# A minibinder against a Flavobacteriales histidine kinase/HSP90-like ATPase domain-containing protein

Target sequence: MNETINTVAQKVQALFKETHDGLVTNENRKILVSHNGTFSQELVGSLSNGVEKLLVSKGDKRIVIKRMFSILLEGLQNIRLHGQHDQNGEQLAFLVIAADDDSYKVHMANMVENSEVDKIQSYLDDLNSQEEDVLKEKYLTVLSNEFMSSKGGAGLGLITTRMKSGPLGCHFSELNEHQSLFVLEVTLPRIKR

Starting binder: QDDDDIYYAAISAEPKGSFLAIAAGEGGKVNSEFVVPDTPENRAKAEALKNEKDPEKVMKAFF

Predicted complex (target, then binder):
């Protein structure tokens, strides 16, 4: 008998715990939100609005709050639109938001096909190397050229996130011979009122 | 697995400064962790949800 039925879900859960624990090894960084599971359309909206309200209560400036809202809405919607499914039909993912005095760290993960890993990595490397004016041109080009393609939607969210937060981190972890977990790592600097 | 169906559904609602720290899970695992303002309304919500098995429903109730 081979591996158990829930090996992918167990691996994603282990990676979630690694991400969670890694973000709070510093006693000054605290978890604001973490969730391992699936993200319904309603949950995405609720999380984005709820985190926005939380940042207001923490005294962040409006630009930071608006950027966080956009990062979450676009990142979690990307999970829903493009995340792969496990053998049980579950779109396994996670979100971890942690805060210290200087920044919010937002890690969002979804499953991808192993064949997409190099393309996603190359796309993020390109976005991270470009100036703001070039990023705006890329956004407009992708919007106009891939409006009719579902693949274009995922790229647009990454461009806007890069523009709002700065260079994007990422890593991939193999889940099985066909799928990997893609983890997007966003650092959003804080500006308090 | 019916004899050890342990779950968290806002049962771990703990004050942390001006916030209430909530942990929710299923099958004895913590799937969600988040903070909300520590208010009587949020404490009442946590009590009402203490037997909820779905962490997503717990999160949506607060957000």
């Amino acid at each position: 008998m081979n591996e158990t039925i829930n090996t992918v879900a167990q691996k994603v859960q282990a990676l979630f715990k690694e991400t969670h624990d890694g973000l709070v090894t510093n006693e000054n960084r605290k978890i604001l939100v973490s969730h391992n599971g699936t993200f319904s359309q309603e949950l995405v909206g609720s999380l984005s609005n709820g985190v926005e309200k939380l940042l207001v209560s923490k005294g962040d400036k409006r630009i930071v709050i608006k950027r966080m809202f956009s990062i979450l809405l676009e990142g979690l919607q990307n999970i829903r639109l493009h995340g792969q499914h496990d053998q049980n039909g579950e779109q396994l993912a996670f979100l971890v938001i942690a805060a210290d005095d200087d920044s919010y760290k937002v890690h969002m993960a979804n499953m991808v096909e192993n064949s997409e890993v190099d393309k996603i990595q190359s796309y993020l490397d390109d976005l991270n190397s470009q100036e703001e004016d070039v990023l705006k041109e890329k956004y407009l080009t992708v919007l106009s050229n891939e409006f009719m393609s579902s693949k274009g939607g995922a790229g647009l969210g990454l461009i806007t996130t890069r523009m709002k937060s700065g260079p994007l981190g990422c890593h991939f972890s193999e889940l099985n011979e066909h799928q990997s977990l893609f983890v997007l790592e966003v650092t959003l600097p804080r500006i308090k009122r | 697995q019916d004899d050890d169906d342990i779950y968290y559904a806002a049962i771990s609602a703990e004050p942390k400064g001006s916030f209430l720290a909530i942990a929710a899970g299923e099958g004895g695992k913590v799937n969600s962790e988040f903070v909300v303002p520590d208010t009587p309304e949020n404490r009442a919500k946590a009590e009402a949800l203490k037997n909820e098995k779905d962490p997503e429903k717990v999160m949506k109730a607060f957000f």

All structures and effects on binding described here were computed by a structure prediction model, and none was measured.

## The binder's helices and their neighbours

The first step combined F19Q, N31G and E56N. The binder's Phe19 had rested on target Leu54, Asn31 had paired backbones with target Asn36, and Glu56, in helix 3, had hydrogen-bonded to target Ser40 while lying against Leu43. Together, the replacements lowered the predicted affinity. Gly31 kept the pairing, but Gln19 only grazed Leu54 and Ser57, and Asn56 traded its old partners for His35 and the Thr38 backbone. Either loss could have mattered, and the starting design remained the reference.

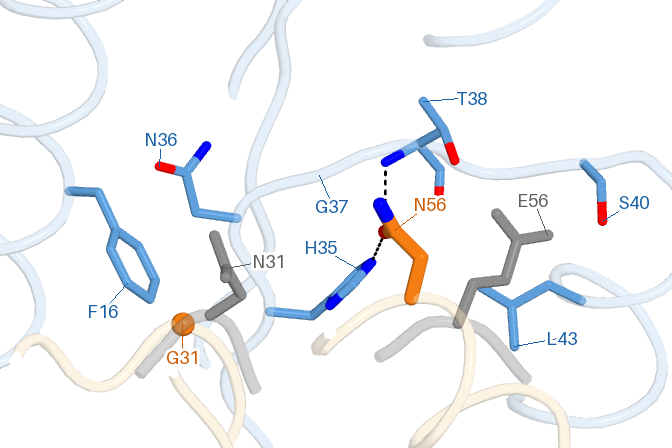
E56N and N31G near target His35, Asn36, Thr38 and Ser40, with old side chains gray, new ones orange and target residues blue. Here and below, any dashes link polar atoms that lie close in one sampled model; the description keeps to bonds found in a majority of the models.

Next came M59I, in helix 3, where methionine had touched the target's His35, Leu43 and Leu47. In predicted binding, the variant was improved. Ile59 gave up His35 but kept both leucines, and the binder's Phe19 picked up target Lys58. A compact, branched side chain probably suited this hydrophobic patch better than a long, flexible one. The variant became the reference.

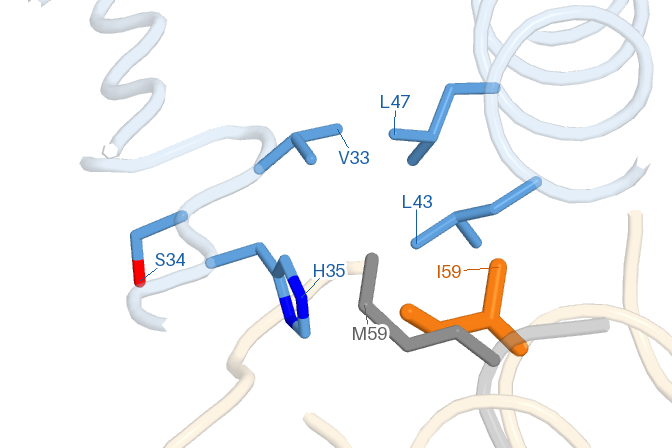
M59I beside target His35, Leu43 and Leu47.

D5I changed a helix 1 residue that had no steady contact with the target. Carrying it, the binder was expected to attach about as firmly as before. Ile5 found no partner either, and although the binder's Lys29 lost touch with target Gln13, this apparently mattered little. The replacement was not kept.

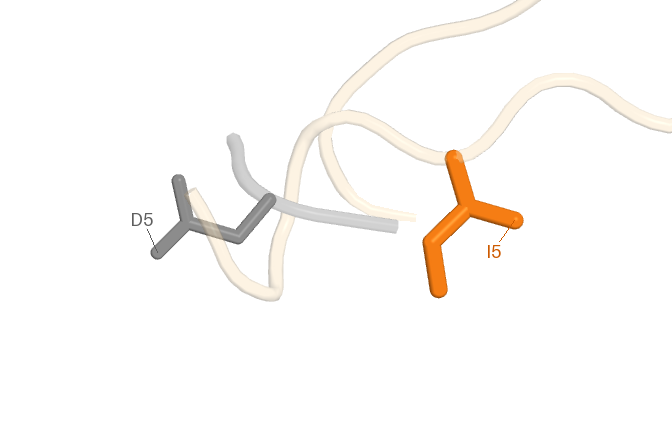
D5I, with the old binder laid onto the new pose and no target residue close enough to draw.

## The loop before strand 3 and the C-terminus

The following step made K29N, V30N and F63M. Lys29 had leaned on target Gln13, Val30 had no lasting partner, and the terminal Phe63 had covered target Val33, Ser46, Leu47 and Gly50. The predicted call was little change in binding. Asn29 hydrogen-bonded to target Asn36, Asn30 paired backbones with it, and the Gly28 backbone reached Gln13. Met63, however, touched only Gly50 and Val51, and Phe19 lost Lys58. Gains and losses may have cancelled, and the reference stood.

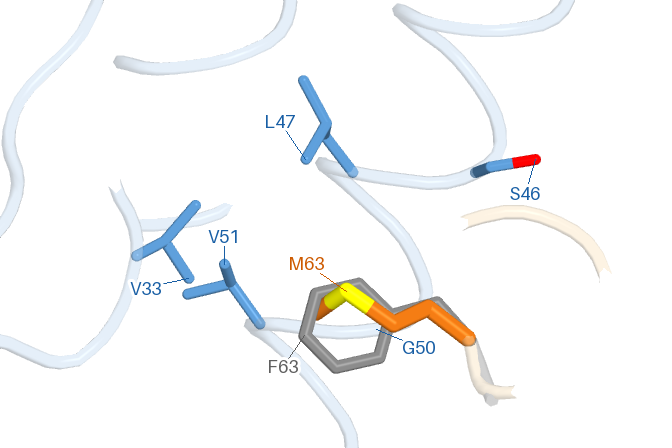
F63M among target Val33, Ser46, Leu47, Gly50 and Val51.

K29N and V30N were then tried with D3E, again replacing the lysine against target Gln13 and the unengaged valine, along with an aspartate that had no steady contact. From what the model said, this set likely enhanced binding. Asn29 now settled against target Ala9, Gln13 and Leu92, hydrogen-bonding to the Ala9 backbone and to Asn36. Asn30 again paired with Asn36, and Gly28 bonded to Gln13. Phe63 gained Leu54, while Phe19 lost both Leu54 and Lys58.

Since Glu3 stayed off the interface, the better-seated loop was the plausible cause, though no replacement was isolated. All three were carried into the new reference.

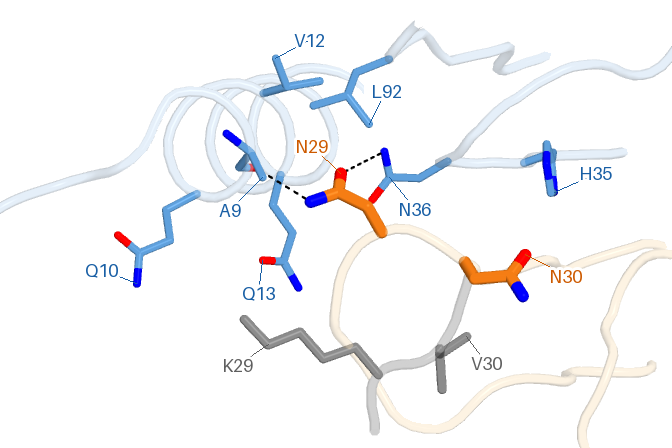
K29N and V30N near target Ala9, Gln13, Asn36 and Leu92, with the old binder laid onto the new pose.

G28P, N31Q and F63M followed. Gly28 had made a backbone hydrogen bond to target Gln13, Asn31 had made backbone bonds to His35 and Asn36, and Phe63 had spread over Val33, Ser46, Leu47, Gly50 and Leu54. Introduced into the binder, the three raised the predicted affinity. Gln31 kept the backbone bonds and also reached target Phe16. Pro28 merely brushed Gln13 and Asn36, Met63 sat on Gly50 and Val51, and Phe19 returned to Leu54. The longer glutamine and a proline-stiffened loop may both have helped, but the credit could not be divided. This became the reference.

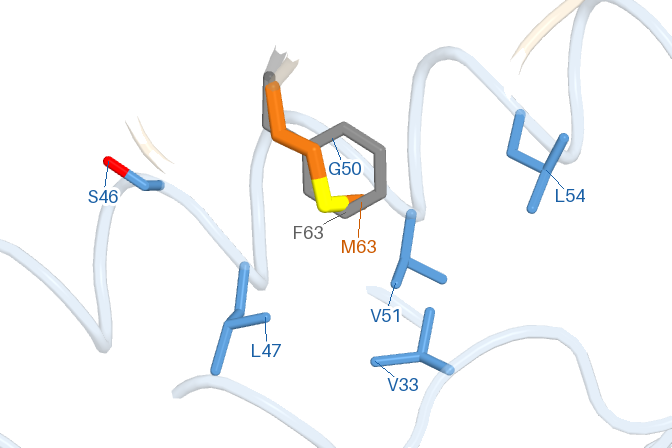
F63M against the target surface formed by Val33, Ser46, Leu47, Gly50, Val51 and Leu54.

## Polar contacts and flanking positions

The next step brought F19M, G27D and E33G. Phe19 had lain against target Leu54 and Lys58, Gly27 had no steady contact, and Glu33 had hydrogen-bonded to target His20 while pairing backbones with Ser34. Binding, as modelled, was impaired. Gly33 held the pairing but had no side chain for His20, Met19 hardly reached Leu54, and Asp27 found nothing. Asn29 also lost Leu92 and its bond to Ala9, and Gln31 left Phe16. With several plausible causes, none could be singled out, and the set was dropped.

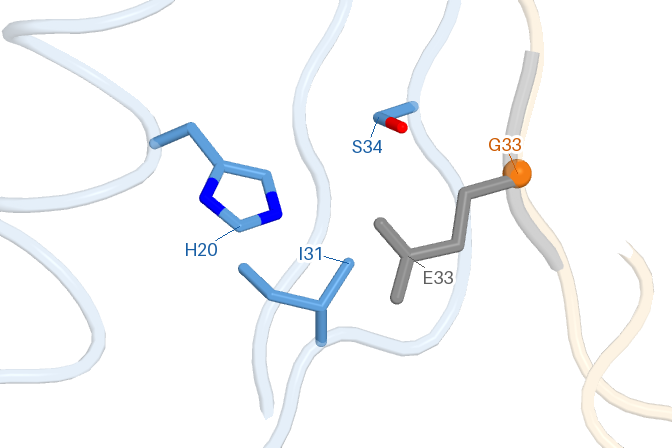
E33G near target His20, Ile31 and Ser34.

E56R reversed the charge of a binder residue that had bonded to target Ser40 and touched Leu43, but also sat close to the like-charged Glu42. With arginine there, the binder was predicted to attach less firmly, so it was not adopted. Arg56 lay against His35 and Leu43 and bonded to Thr38, without forming a salt bridge to Glu42. Like Asn56 earlier, it had abandoned Ser40, which suggested that this hydrogen bond was worth more than relief from the charge repulsion.

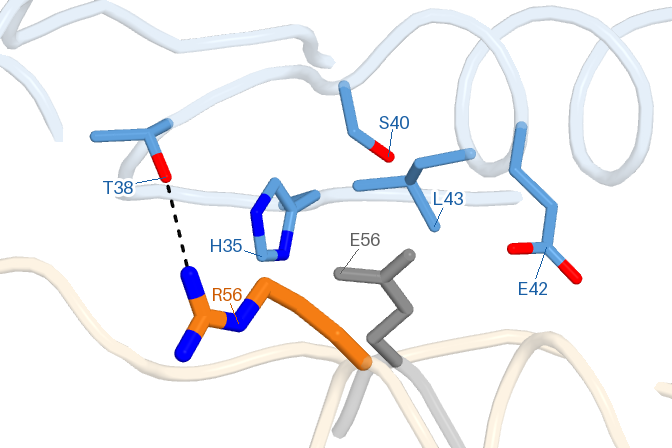
E56R among target His35, Thr38, Ser40, Glu42 and Leu43.

Another step joined E33G to K16D and E47Q. Of the old residues, only Glu33 had steadily engaged the target, at His20 and Ser34. The computed verdict was reduced binding, and the reference stayed. Asp16 and Gln47 remained off the interface, and Gly33 kept its pairing with Ser34. The missing His20 bond was the simplest explanation, although glycine also tends to loosen a strand and the other replacements could have acted indirectly.

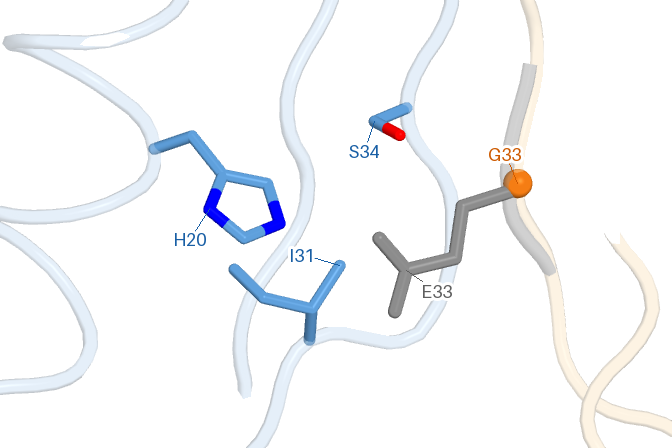
E33G with target His20, Ile31 and Ser34 alongside.

## Strand 3 and the contacts around it

N29D, I59F and M63F were tested together. Asn29 had nestled against target Ala9 and Leu92 and bonded to the Ala9 backbone, Ile59 had rested on Leu43 and Leu47, and Met63 on Gly50 and Val51. According to the model, the combination likely weakened binding severely, and it was discarded. The binder could not be placed reliably, leaving no contacts to interpret. Aspartate lacks asparagine's hydrogen-bond donor, and Phe59 may have been too bulky, but both were conjectures. Phe63 had been accommodated in earlier designs.

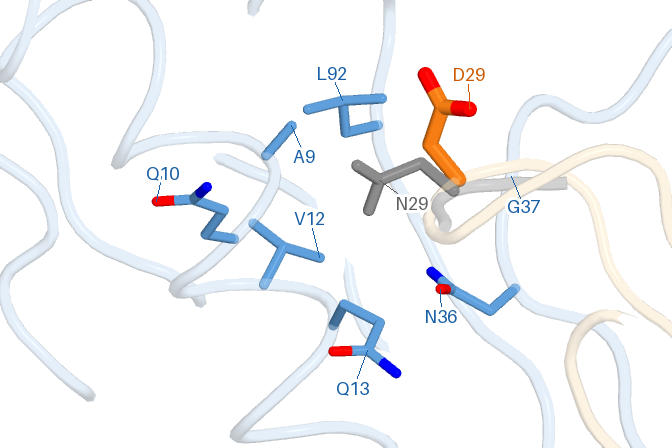
N29D near target Ala9, Gln13, Asn36 and Leu92.

N30V, Q31N and M63F restored three starting residues. Asn30 and Gln31 had both paired with target Asn36, Gln31 had also engaged Phe16 and His35, and Met63 had touched Gly50 and Val51. Put into the binder, these gave a sharply compromised predicted affinity and were not retained. Val30 lost the pairing and only skimmed Phe16, Asn31 kept just Asn36, and Asn29 slid from Ala9 and Leu92 to Gln13. Phe63 recovered its broad footprint, evidently without compensating. The entry to strand 3 seemed to matter more than the extent of contact at the C-terminus.

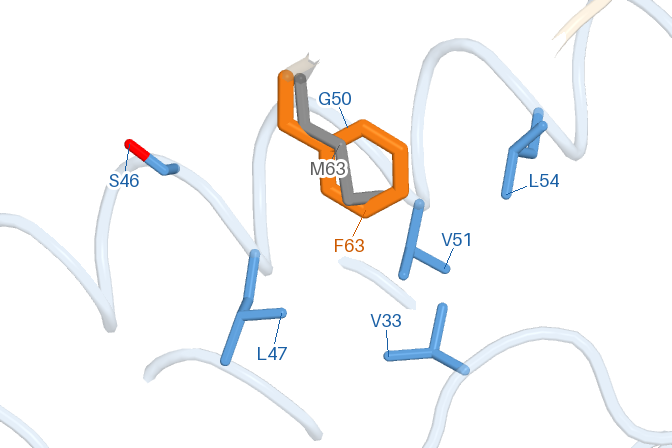
M63F facing target Val33, Ser46, Leu47, Gly50, Val51 and Leu54.

N30D alone altered a residue whose contact had been its backbone pairing with target Asn36. In modelled binding, the variant was badly impaired, and Asn30 stayed. Asp30 made the same pairing, so the contacts did not explain the drop. A negative charge may have been poorly tolerated at the edge of the paired strands.

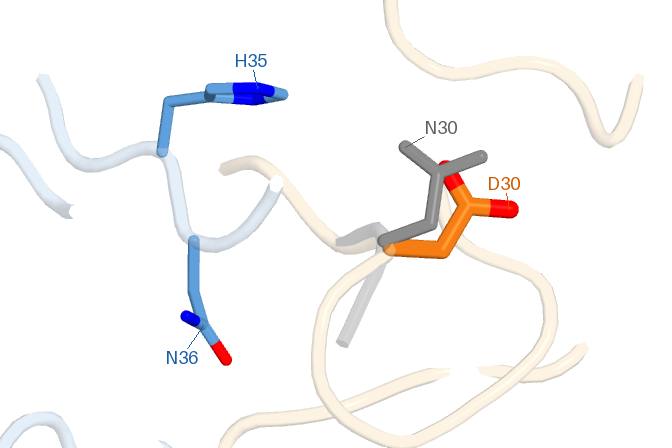
N30D beside target His35 and Asn36.

S32L replaced the small binder side chain that had hydrogen-bonded to target His35. Carrying leucine, the binder was expected to hold far less firmly, and the change was set aside. The pose shifted, leaving Leu32 in glancing contact with target Lys66 and Ser70 and pulling Asn29 away from Ala9 and Leu92. Leucine could not make the hydrogen bond and probably did not fit the space serine had occupied.

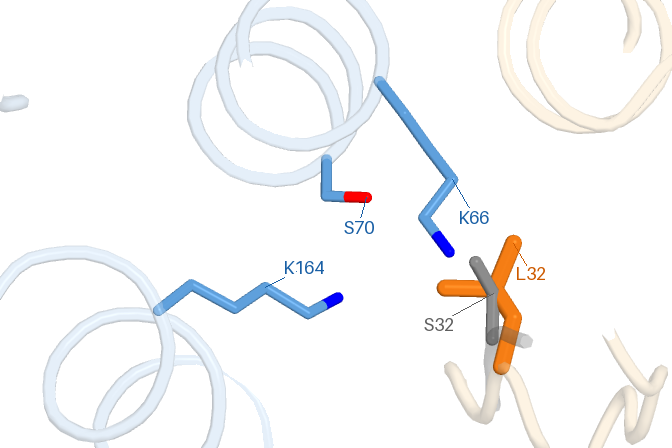
S32L with target Lys66, Ser70 and Lys164, the old binder laid onto the new pose.

Y7E, E33G and V35P came next. Tyr7 had only grazed target Gln13, Glu33 had bonded to His20 and Ser34, and Val35 had paired backbones with target Leu32 while touching Leu32 and Leu54. The prediction was a large loss of binding, and the set was dropped. No dependable pose emerged. Proline has no backbone NH and fits poorly in a paired strand, making V35P the leading suspect, particularly as the earlier Gly33 variants had still docked.

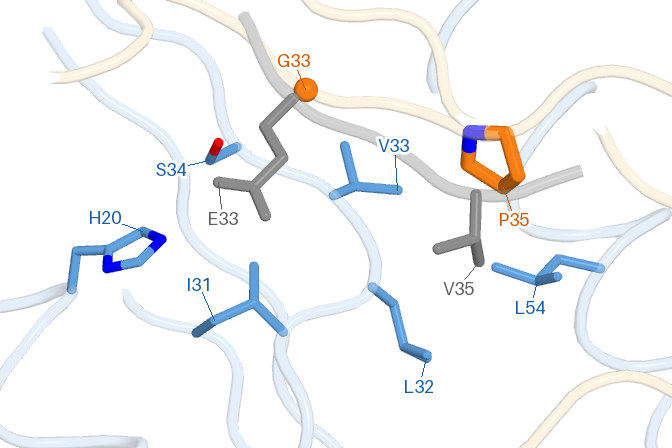
E33G and V35P along target His20, Leu32, Val33, Ser34 and Leu54.

E33L, on its own, replaced the glutamate that had bonded to target His20 and paired with Ser34. The model indicated that it likely diminished binding greatly, so Glu33 remained. Leu33 preserved the backbone bonds to Ser34, and Asn29 gained contact with Asn36, but the His20 bond was gone. Together with the glycine variants, this pointed to a need for a polar partner for His20. The contacts did not show why leucine cost more than glycine.

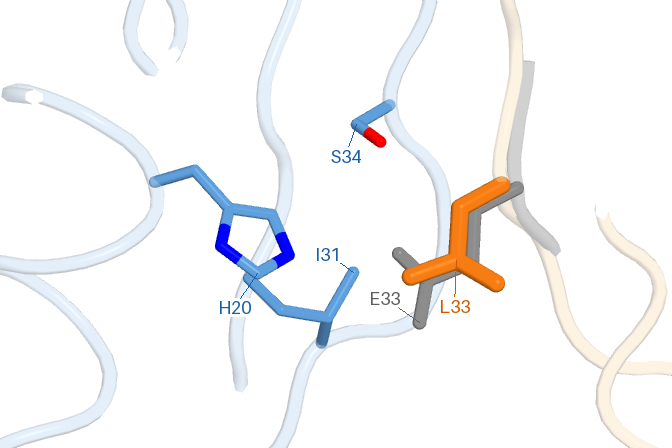
E33L near target His20, Ile31 and Ser34.

N29D, S32A and V35Q changed the binder residues that had held target Ala9 and Leu92, His35, and Leu32 and Leu54, respectively. Once introduced, they left the predicted affinity heavily compromised. The model found no trustworthy placement for this variant, which was not kept. Each replacement removed something potentially useful: an amide donor, a hydroxyl and a hydrophobic side chain. Their separate effects were unresolved.

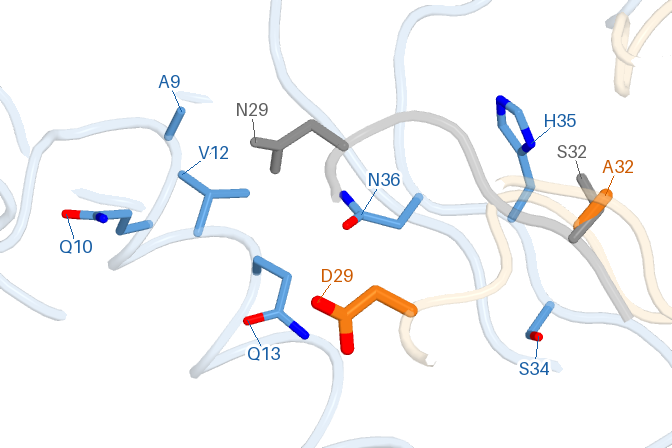
N29D and S32A near target Ala9, Gln13, His35 and Asn36, with the variant laid onto the earlier design's pose.

## The interface as a whole

The best design carried D3E, G28P, K29N, V30N, N31Q, M59I and F63M. It was predicted to bind far better than the starting design, with a confidently modelled interface.

Final binder: QDEDDIYYAAISAEPKGSFLAIAAGEGPNNQSEFVVPDTPENRAKAEALKNEKDPEKVIKAFM

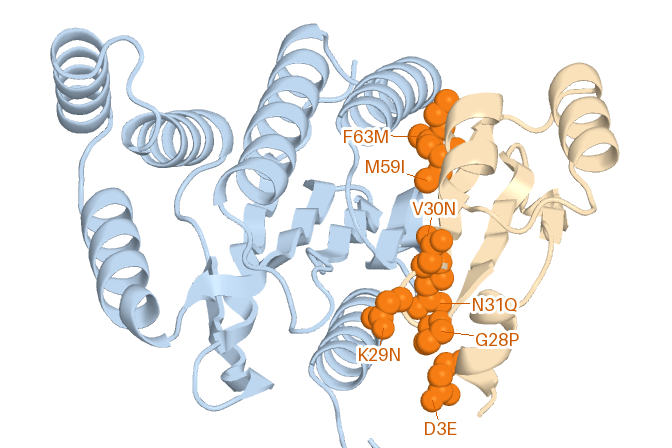
The final complex, with the target pale blue, the binder pale orange and side chains that differ from the start as orange spheres.

The predictions favored a binder that pairs its strand 3, residues 30 to 35, with the target strand from Leu32 to Asn36. Along it, they preferred neutral asparagine at 30, a small hydrogen-bonding serine at 32 for His35, and glutamate at 33 for His20. Less certain, because they were changed only in combinations, were Asn29 against Ala9 and Leu92, Gln31 reaching Phe16, and hydrophobic Val35 against Leu32 and Leu54. Phe34 on target Val33 was never varied.

On the neighbouring target helix, the predictions favored compact, aliphatic Ile59 over Leu43 and Leu47, with Glu56 bonding to Ser40 and, more tentatively, aromatic Phe19 on Leu54. Lys60 formed a salt bridge with Glu42 but went untested, and position 63 accommodated either methionine or phenylalanine.

The predictions argued against aspartate at 30, leucine at 32, loss of the glutamate at 33 and arginine at 56. Aspartate at 29, phenylalanine at 59 and proline or glutamine at 35 also looked risky, though they appeared only alongside other replacements.